# Substitutions in a nanobody against a bacterial PhoU domain

The target is a bacterial PhoU domain-containing protein, from a family best known for regulating phosphate uptake. The sequence used here may be just one domain of it.

Target sequence: MYHLLNELFEGVYQGLEMAVCAVRENNQTVAQEVVAMKEEVNRRTQAELERQSHSLAQGDGARLDVLNAEFELTDKLKRIYSLSKRIAKYWL

The site is a largely helical surface where greasy side chains, such as L49, L56 and F71, lie among polar and charged ones, such as E50, S53, N68 and D75. The binder is a 115-residue nanobody. Residues are numbered sequentially along each chain, without an antibody numbering scheme.

Starting nanobody: QVQLQESGGGLVQPGGSLRLSCAASGSISDFPYVGWYRQPPGKQREWVATIALSGMTSYADSVKGRFAISRDNAKNTVYLQMNDLKPEDTAVYYCNARTSQPQSWGQGTQVTVSS

Predicted structure:
Amino acid sequence: MYHLLNELFEGVYQGLEMAVCAVRENNQTVAQEVVAMKEEVNRRTQAELERQSHSLAQGDGARLDVLNAEFELTDKLKRIYSLSKRIAKYWL
Amino acid sequence: QVQLQESGGGLVQPGGSLRLSCAASGSISDFPYVGWYRQPPGKQREWVATIALSGMTSYADSVKGRFAISRDNAKNTVYLQMNDLKPEDTAVYYCNARTSQPQSWGQGTQVTVSS
Repeated sequence: MYHLLNELFEGVYQGLEMAVCAVRENNQTVAQEVVAMKEEVNRRTQAELERQSHSLAQGDGARLDVLNAEFELTDKLKRIYSLSKRIAKYWL
Repeated sequence: QVQLQESGGGLVQPGGSLRLSCAASGSISDFPYVGWYRQPPGKQREWVATIALSGMTSYADSVKGRFAISRDNAKNTVYLQMNDLKPEDTAVYYCNARTSQPQSWGQGTQVTVSS
């Protein structure tokens, strides 16, 4: 049920951790890898949004509050990756 | 509290085009995601397309390459450009924005594709 959202979270968490590592260790290779995660993070974000949109369309109403929270979480996770990418780019 | 109003539906021949509008009473910058949905006659409502505040778009397989979703933050409006329309696209079209507020469906706008 939460497989796609959990995969997005794990990818974003890894990106943030690697961005910190790149700064701490002055490691340009790691910084490049963080930037390169953009396509995969976008793919995971899109997959989760499609799952959420299908659920909304079918709309039994019983889980609307959860669905709203999932949309907001998805947006916040994408923003965290964007910040991680900005951090990594600074050190390139 | 933000209200969304659909417009732009109508009768069109197969192969034709229409542009639907989803106008917001408040700032659409407060909505991370806005989507278009449709309910064909006698069928369940189905998702059509989504646009994120970032500009990322996603489409149902049945409309990829024919429909384009866009947003104009200055006009507080999200558009659905529908090209190469087919009889199967006949439906009431709804827009819906995801927020922490309770969700409800509006009246929608009717699109009829008929020769």

Every structure and every verdict on binding here comes from computation, and none from experiment.

In the starting model, the nanobody uses both its binding loops (the CDRs) and its framework. Y33 in CDR1, T50 and M56 in CDR2, and R98 and T99 in CDR3 all reach the target. From the framework, Y37 and W105 meet target L56, while W47 lies along target E50, S53 and H54.

A script picks the substitutions. Each variant is built on and compared with the parent sequence, meaning the best design so far. Substitutions always refer to the nanobody.

## S58T

S58, in CDR2, only grazes target Q46 and E50. Threonine keeps its hydroxyl and adds a methyl group.

Against the target, the variant is predicted to perform on par with the parent sequence. T58 rests against E50 and hydrogen bonds to it, but the closer contact brings no clear gain, and the substitution is not kept.

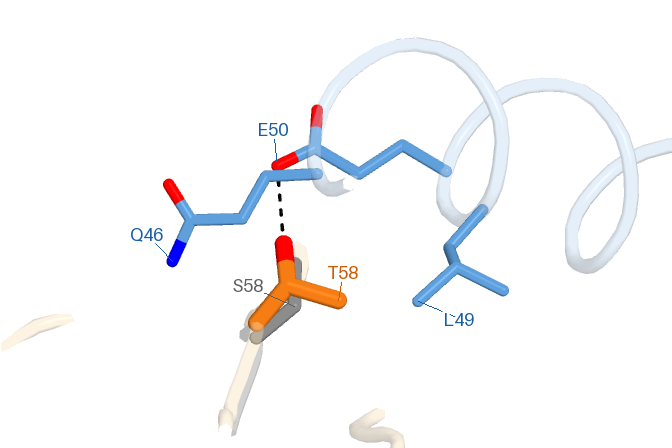
S58T beside target Q46, L49 and E50, with the old side chain in gray, the new one in orange and the target's residues in blue. In every panel, a dashed line is a polar contact in that particular model; only those that persist from model to model count as bonds in the text.

## S58T + P102G

The same change at S58, near target Q46 and E50, is joined by one in CDR3, where P102 makes no steady contact with the target.

The predicted affinity comes out far behind the parent's, and the variant cannot be placed on the target with confidence. Since S58T alone is neutral, suspicion falls on P102G or the combination. Trading rigid proline for flexible glycine may unsettle this version of CDR3.

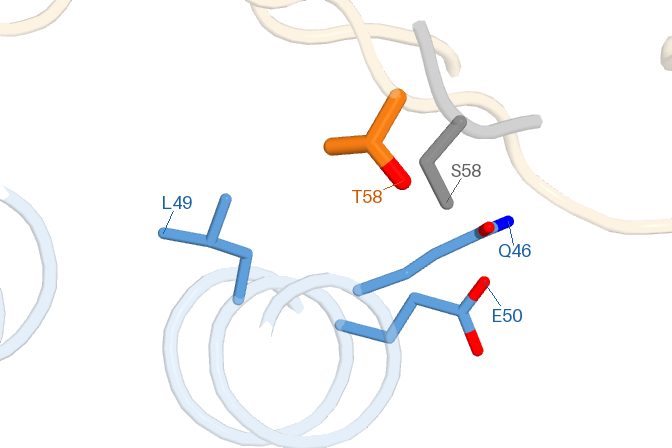
The S58T substitution, with target Q46, L49 and E50.

## Y33F + S100I

Y33 lies against target L49, F71 and D75, while S100 in CDR3 brushes target N68 and E72. Both substitutions remove a hydroxyl.

The modelled hold on the target is looser, with no reliable binding pose. Less polar side chains may be poor neighbors for acidic D75 and E72, but this variant cannot separate the two changes.

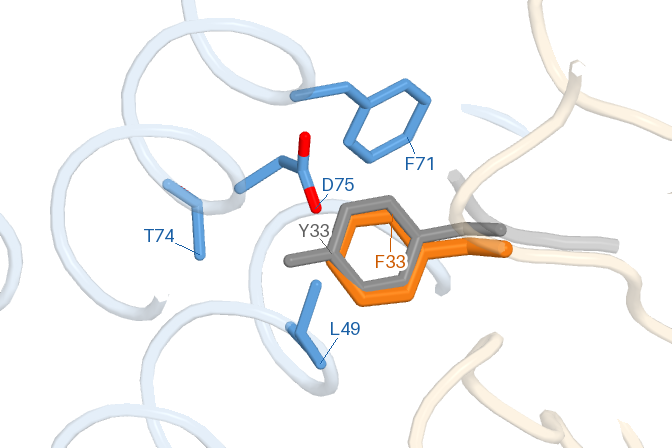
Y33F, with target L49, F71, T74 and D75.

## Y33R + S58R

Arginine replaces both Y33, with its contacts to target L49, F71 and D75, and S58, at the fringe of target Q46 and E50.

This variant is predicted to perform far worse than the parent, and its placement is uncertain. Positive charges near D75 and E50 look attractive on paper. However, a long, flexible arginine may be a poor stand-in for a ring against L49 and F71, and either substitution could be responsible.

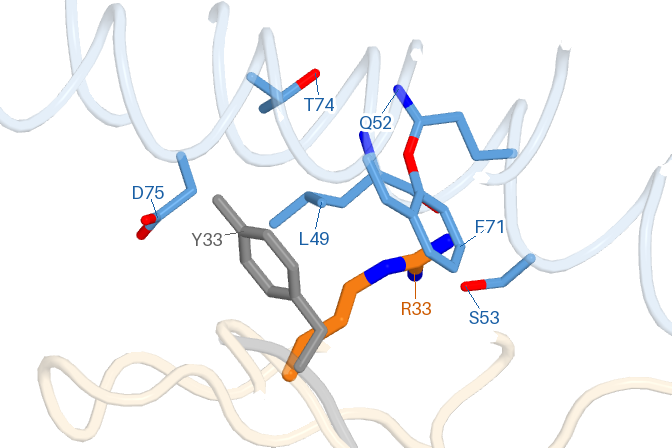
Y33R laid onto the earlier design's pose, with target L49, Q52, S53, F71, T74 and D75.

## Q103W

Q103, in CDR3, makes glancing contact with target L64 and N68. Tryptophan is much larger and mostly hydrophobic.

Set against the parent, the computed affinity comes out behind. No trustworthy pose emerges, so contacts cannot explain the loss. The bulky ring may not fit, or a polar side chain may suit N68 better.

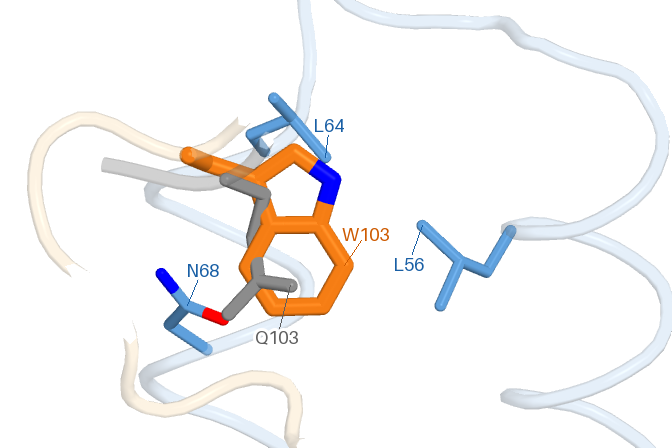
Q103W, with target L56, L64 and N68.

## T99D + S100I

These are neighbors in CDR3. T99 hydrogen bonds through its backbone to target N68, and S100 lightly touches target N68 and E72.

The predicted effect is a looser hold, again without a dependable pose. Aspartate could be repelled by nearby E72, but S100I appears in both this and an earlier weakened variant and may share the blame.

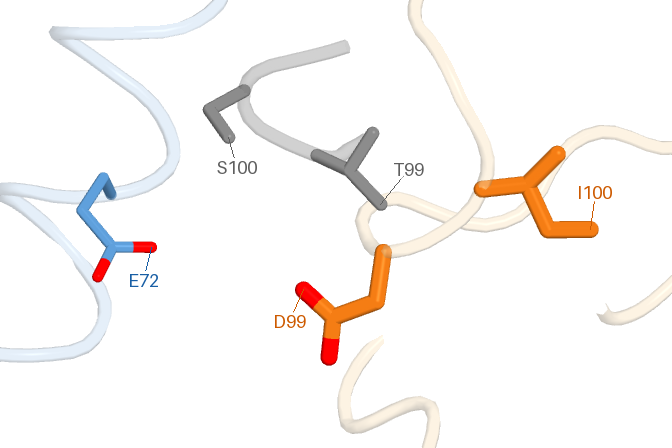
T99D and S100I, with target E72.

## R98F

R98, in CDR3, leans on target L56 and F71 and hydrogen bonds to the backbone of target L67. Phenylalanine offers an uncharged ring instead.

The R98F variant is predicted to perform better than the parent. F98 gives up the hydrogen bond, keeps L56 and F71, and adds contact with N68. A flat ring probably suits this largely greasy patch better than a flexible, charged side chain, which is costly to shield from water. R98F is carried forward into the new parent sequence.

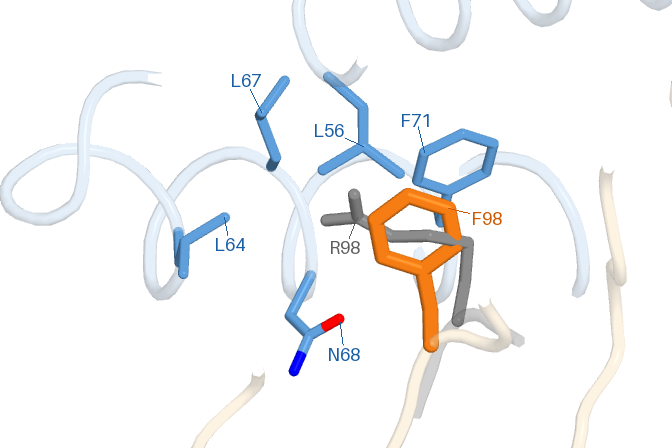
R98F, with target L56, L64, L67, N68 and F71.

## Y33F + F98R

Y33, against target L49, F71 and D75, loses its hydroxyl. F98, against target L56, N68 and F71, reverts to arginine.

The predicted affinity falls far behind the parent's, and the model finds no convincing pose. Undoing R98F presumably accounts for part of the drop, though both of these contacts with F71 change at once.

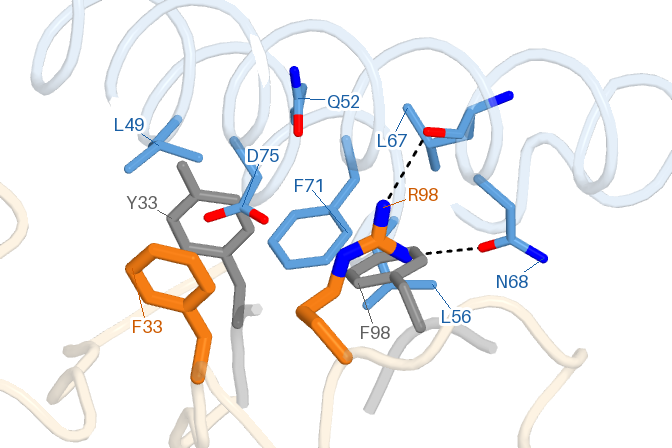
F98R and Y33F, with target L49, Q52, L56, L67, N68, F71 and D75.

## Y33F

Here F98 stays, and the only change is the removal of the hydroxyl from Y33, which touches target L49, F71 and D75.

The computed hold is looser. F33 still meets F71 but loses L49 and D75, and nanobody N96 slips off target L56. The hydroxyl seems to help seat the ring between the greasy and polar parts of the site. The milder drop, compared with Y33F + F98R, also supports the value of F98.

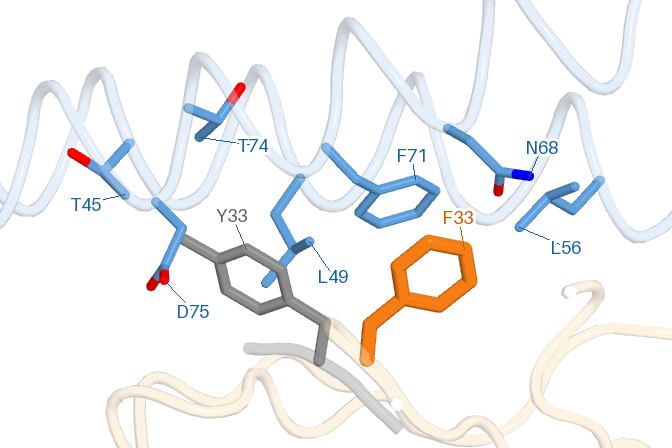
Y33F, with target T45, L49, L56, N68, F71, T74 and D75.

## Y33L

Leucine takes the place of the tyrosine spanning target L49, F71 and D75, offering hydrophobic bulk without a ring or hydroxyl.

The variant is predicted to perform far worse than the parent, and no pose can be assigned with confidence. Leucine fares worse than phenylalanine, which suggests that the ring's shape and reach matter along with the hydroxyl.

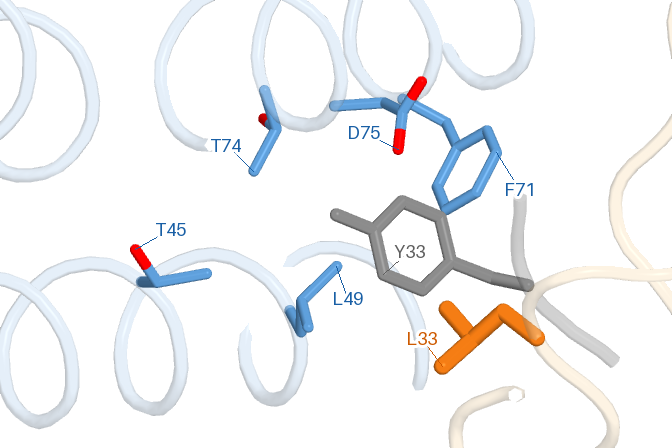
Y33L, with target T45, L49, F71, T74 and D75.

## T99N

T99, whose backbone hydrogen bonds to target N68, becomes asparagine, another small polar residue.

The modelled affinity comes out even with the parent's. N99 only skims N68 and E72, and nanobody Q103 loses contact with target L64. Neither that contact nor the backbone hydrogen bond appears essential. The parent stays as it is.

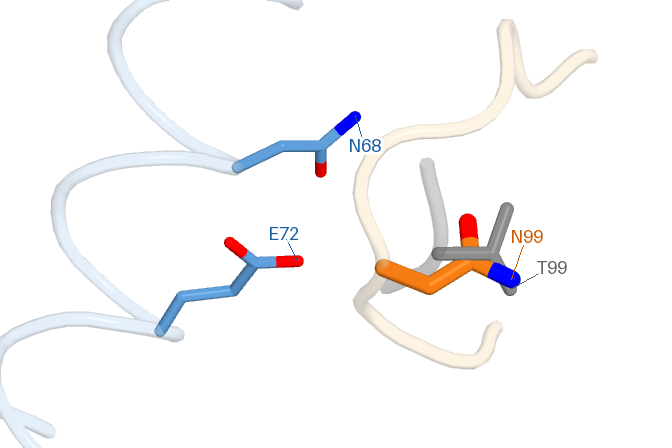
T99N, with target N68 and E72.

## F98H

F98 sits against target L56, N68 and F71. Histidine is also aromatic, but smaller and more polar.

The predicted hold is neither tighter nor looser. H98 keeps L56 and F71 but not N68, while framework Q44 gains contact with target Q58. With histidine matching phenylalanine and arginine trailing it, a flat ring may matter more here than greasiness alone. The parent keeps F98.

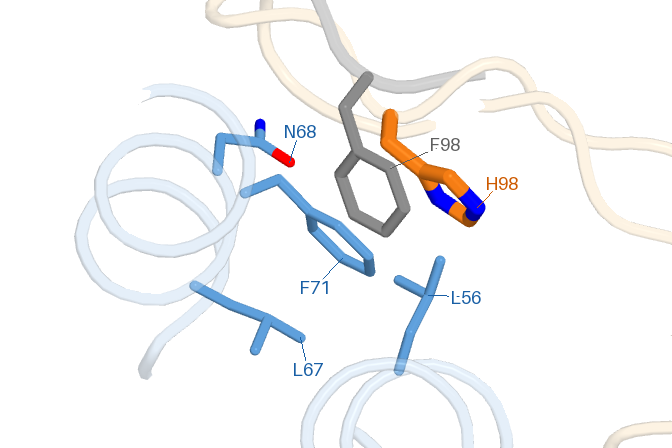
F98H, with target L56, L67, N68 and F71.

## T50Q + T99K

T50, in CDR2, hydrogen bonds to target S53, and the backbone of T99 does the same with target N68. Both get longer side chains.

This variant is predicted to perform worse than the parent. Q50 keeps the bond to S53, but K99 finds no steady partner. Nanobody S58 also loses a hydrogen bond to target E50, and N96 loses target L56. The added length may nudge the interface out of position, though neither substitution is tested alone.

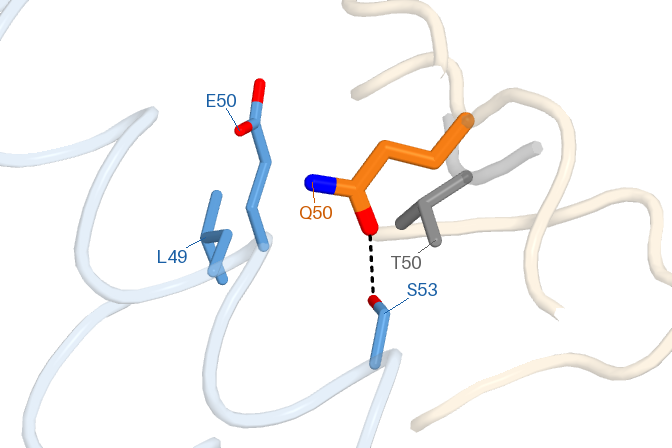
T50Q, with target L49, E50 and S53.

## T99V

Valine has nearly the shape of T99, the backbone partner of target N68, with a methyl in place of the hydroxyl.

The computed affinity is level with the parent's. V99 retains the hydrogen bond, as a backbone interaction needs no side-chain hydroxyl. Together with T99N, this suggests that position 99 tolerates small, uncharged residues. The substitution is not kept.

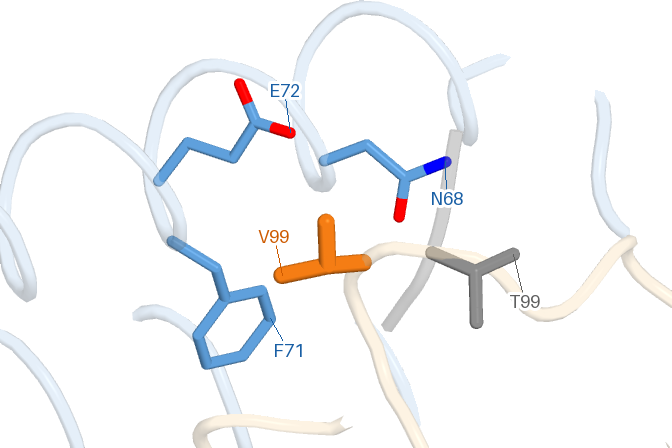
T99V, with target N68, F71 and E72.

## S58T + P102G

This pair is now made on the parent carrying F98. In that model, S58 touches target Q46 and hydrogen bonds to target E50, while P102 has no steady target contact.

The predicted hold is far tighter. T58 keeps the serine's contacts and also presses against E50, while G102 just brushes N68. The wider interface shifts too. Nanobody Q44 meets target Q58, R45 hydrogen bonds to the backbone of target A57, and T50 reaches target L49. Meanwhile, N96 and F98 leave target L56, and Q103 leaves target L64.

The same pair fares far worse with arginine at 98, so its effect depends on that position. Perhaps glycine lets CDR3 rearrange usefully once a ring anchors it against F71. Neither substitution is tested alone on this parent, so they share the credit, and both are carried forward.

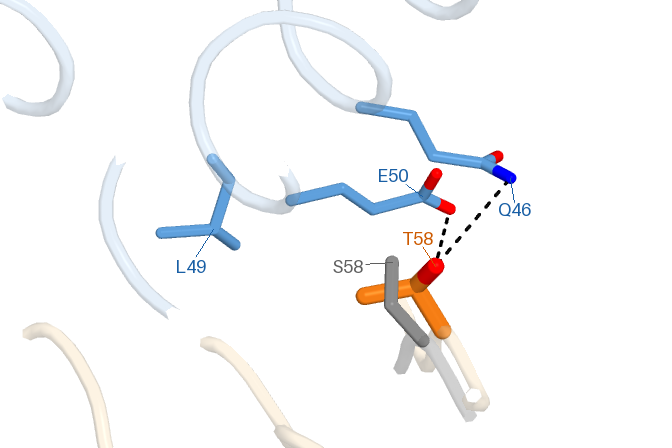
The S58T substitution, with target Q46, L49 and E50.

## Y33P + L53Y

In the new parent, Y33 contacts target L49, F71 and D75 and also hydrogen bonds to the backbone of D75. L53, in CDR2, only just reaches target R79.

The variant is predicted to perform far worse than the parent. P33 retains only F71, although Y53 picks up D75. Nanobody P32 loses target D75, Q44 loses Q58, and T50 loses L49. Contacts gained by M56 with target N42, and by N96 and F98 with target L56, do not compensate. Losing the tyrosine at 33 is the likelier cause given the other variants there, but L53Y is never tested alone.

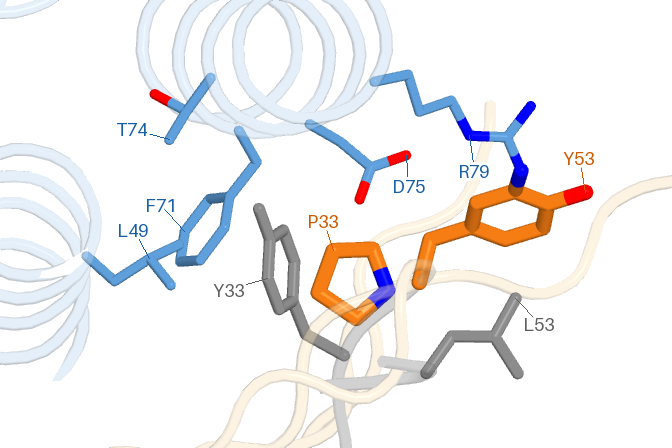
Y33P and L53Y, with target L49, F71, T74, D75 and R79.

## The final design

The best design carries S58T + R98F + P102G. It is predicted to bind far better than the starting nanobody, with a confidently modelled interface.

Final nanobody: QVQLQESGGGLVQPGGSLRLSCAASGSISDFPYVGWYRQPPGKQREWVATIALSGMTTYADSVKGRFAISRDNAKNTVYLQMNDLKPEDTAVYYCNAFTSQGQSWGQGTQVTVSS

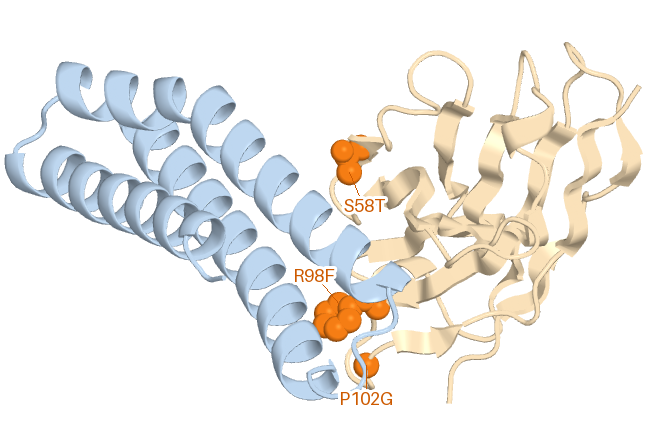
The whole final complex, with the target in pale blue, the binder in pale orange and the side chains that differ from the start as orange spheres.

## What this target wants from a binder

The predictions favor aromatic rings at nanobody positions 33 and 98, both touching target F71. At 33 they favor tyrosine, which spans target L49 and F71 and hydrogen bonds to the backbone of D75. Every variant replacing it loses ground. At 98 they favor phenylalanine over arginine, with histidine about equal where tested. In the final model, F98 lies against target N68, F71 and E72.

With F98 present, the predictions favor T58, whose hydroxyl and compact shape suit target Q46 and E50, together with a flexible G102. Nanobody Q103 then touches target L56 and hydrogen bonds to N68. Position 99 accepts small, uncharged side chains.

The framework carries much of the remaining modelled interface. Aromatic Y37 and W105 cover target L56, W47 lies along target E50, S53 and H54, and Q44 and R45 reach target Q58 and A57, respectively. These positions are never varied, so their preferences are unknown.

The predictions argue against replacing Y33, putting tryptophan at 103, or using S58T + P102G while arginine remains at 98. Charged residues at 58 or 99, glutamine at 50, tyrosine at 53 and isoleucine at 100 deserve milder caution, since they appear only in paired substitutions with weaker predicted binding.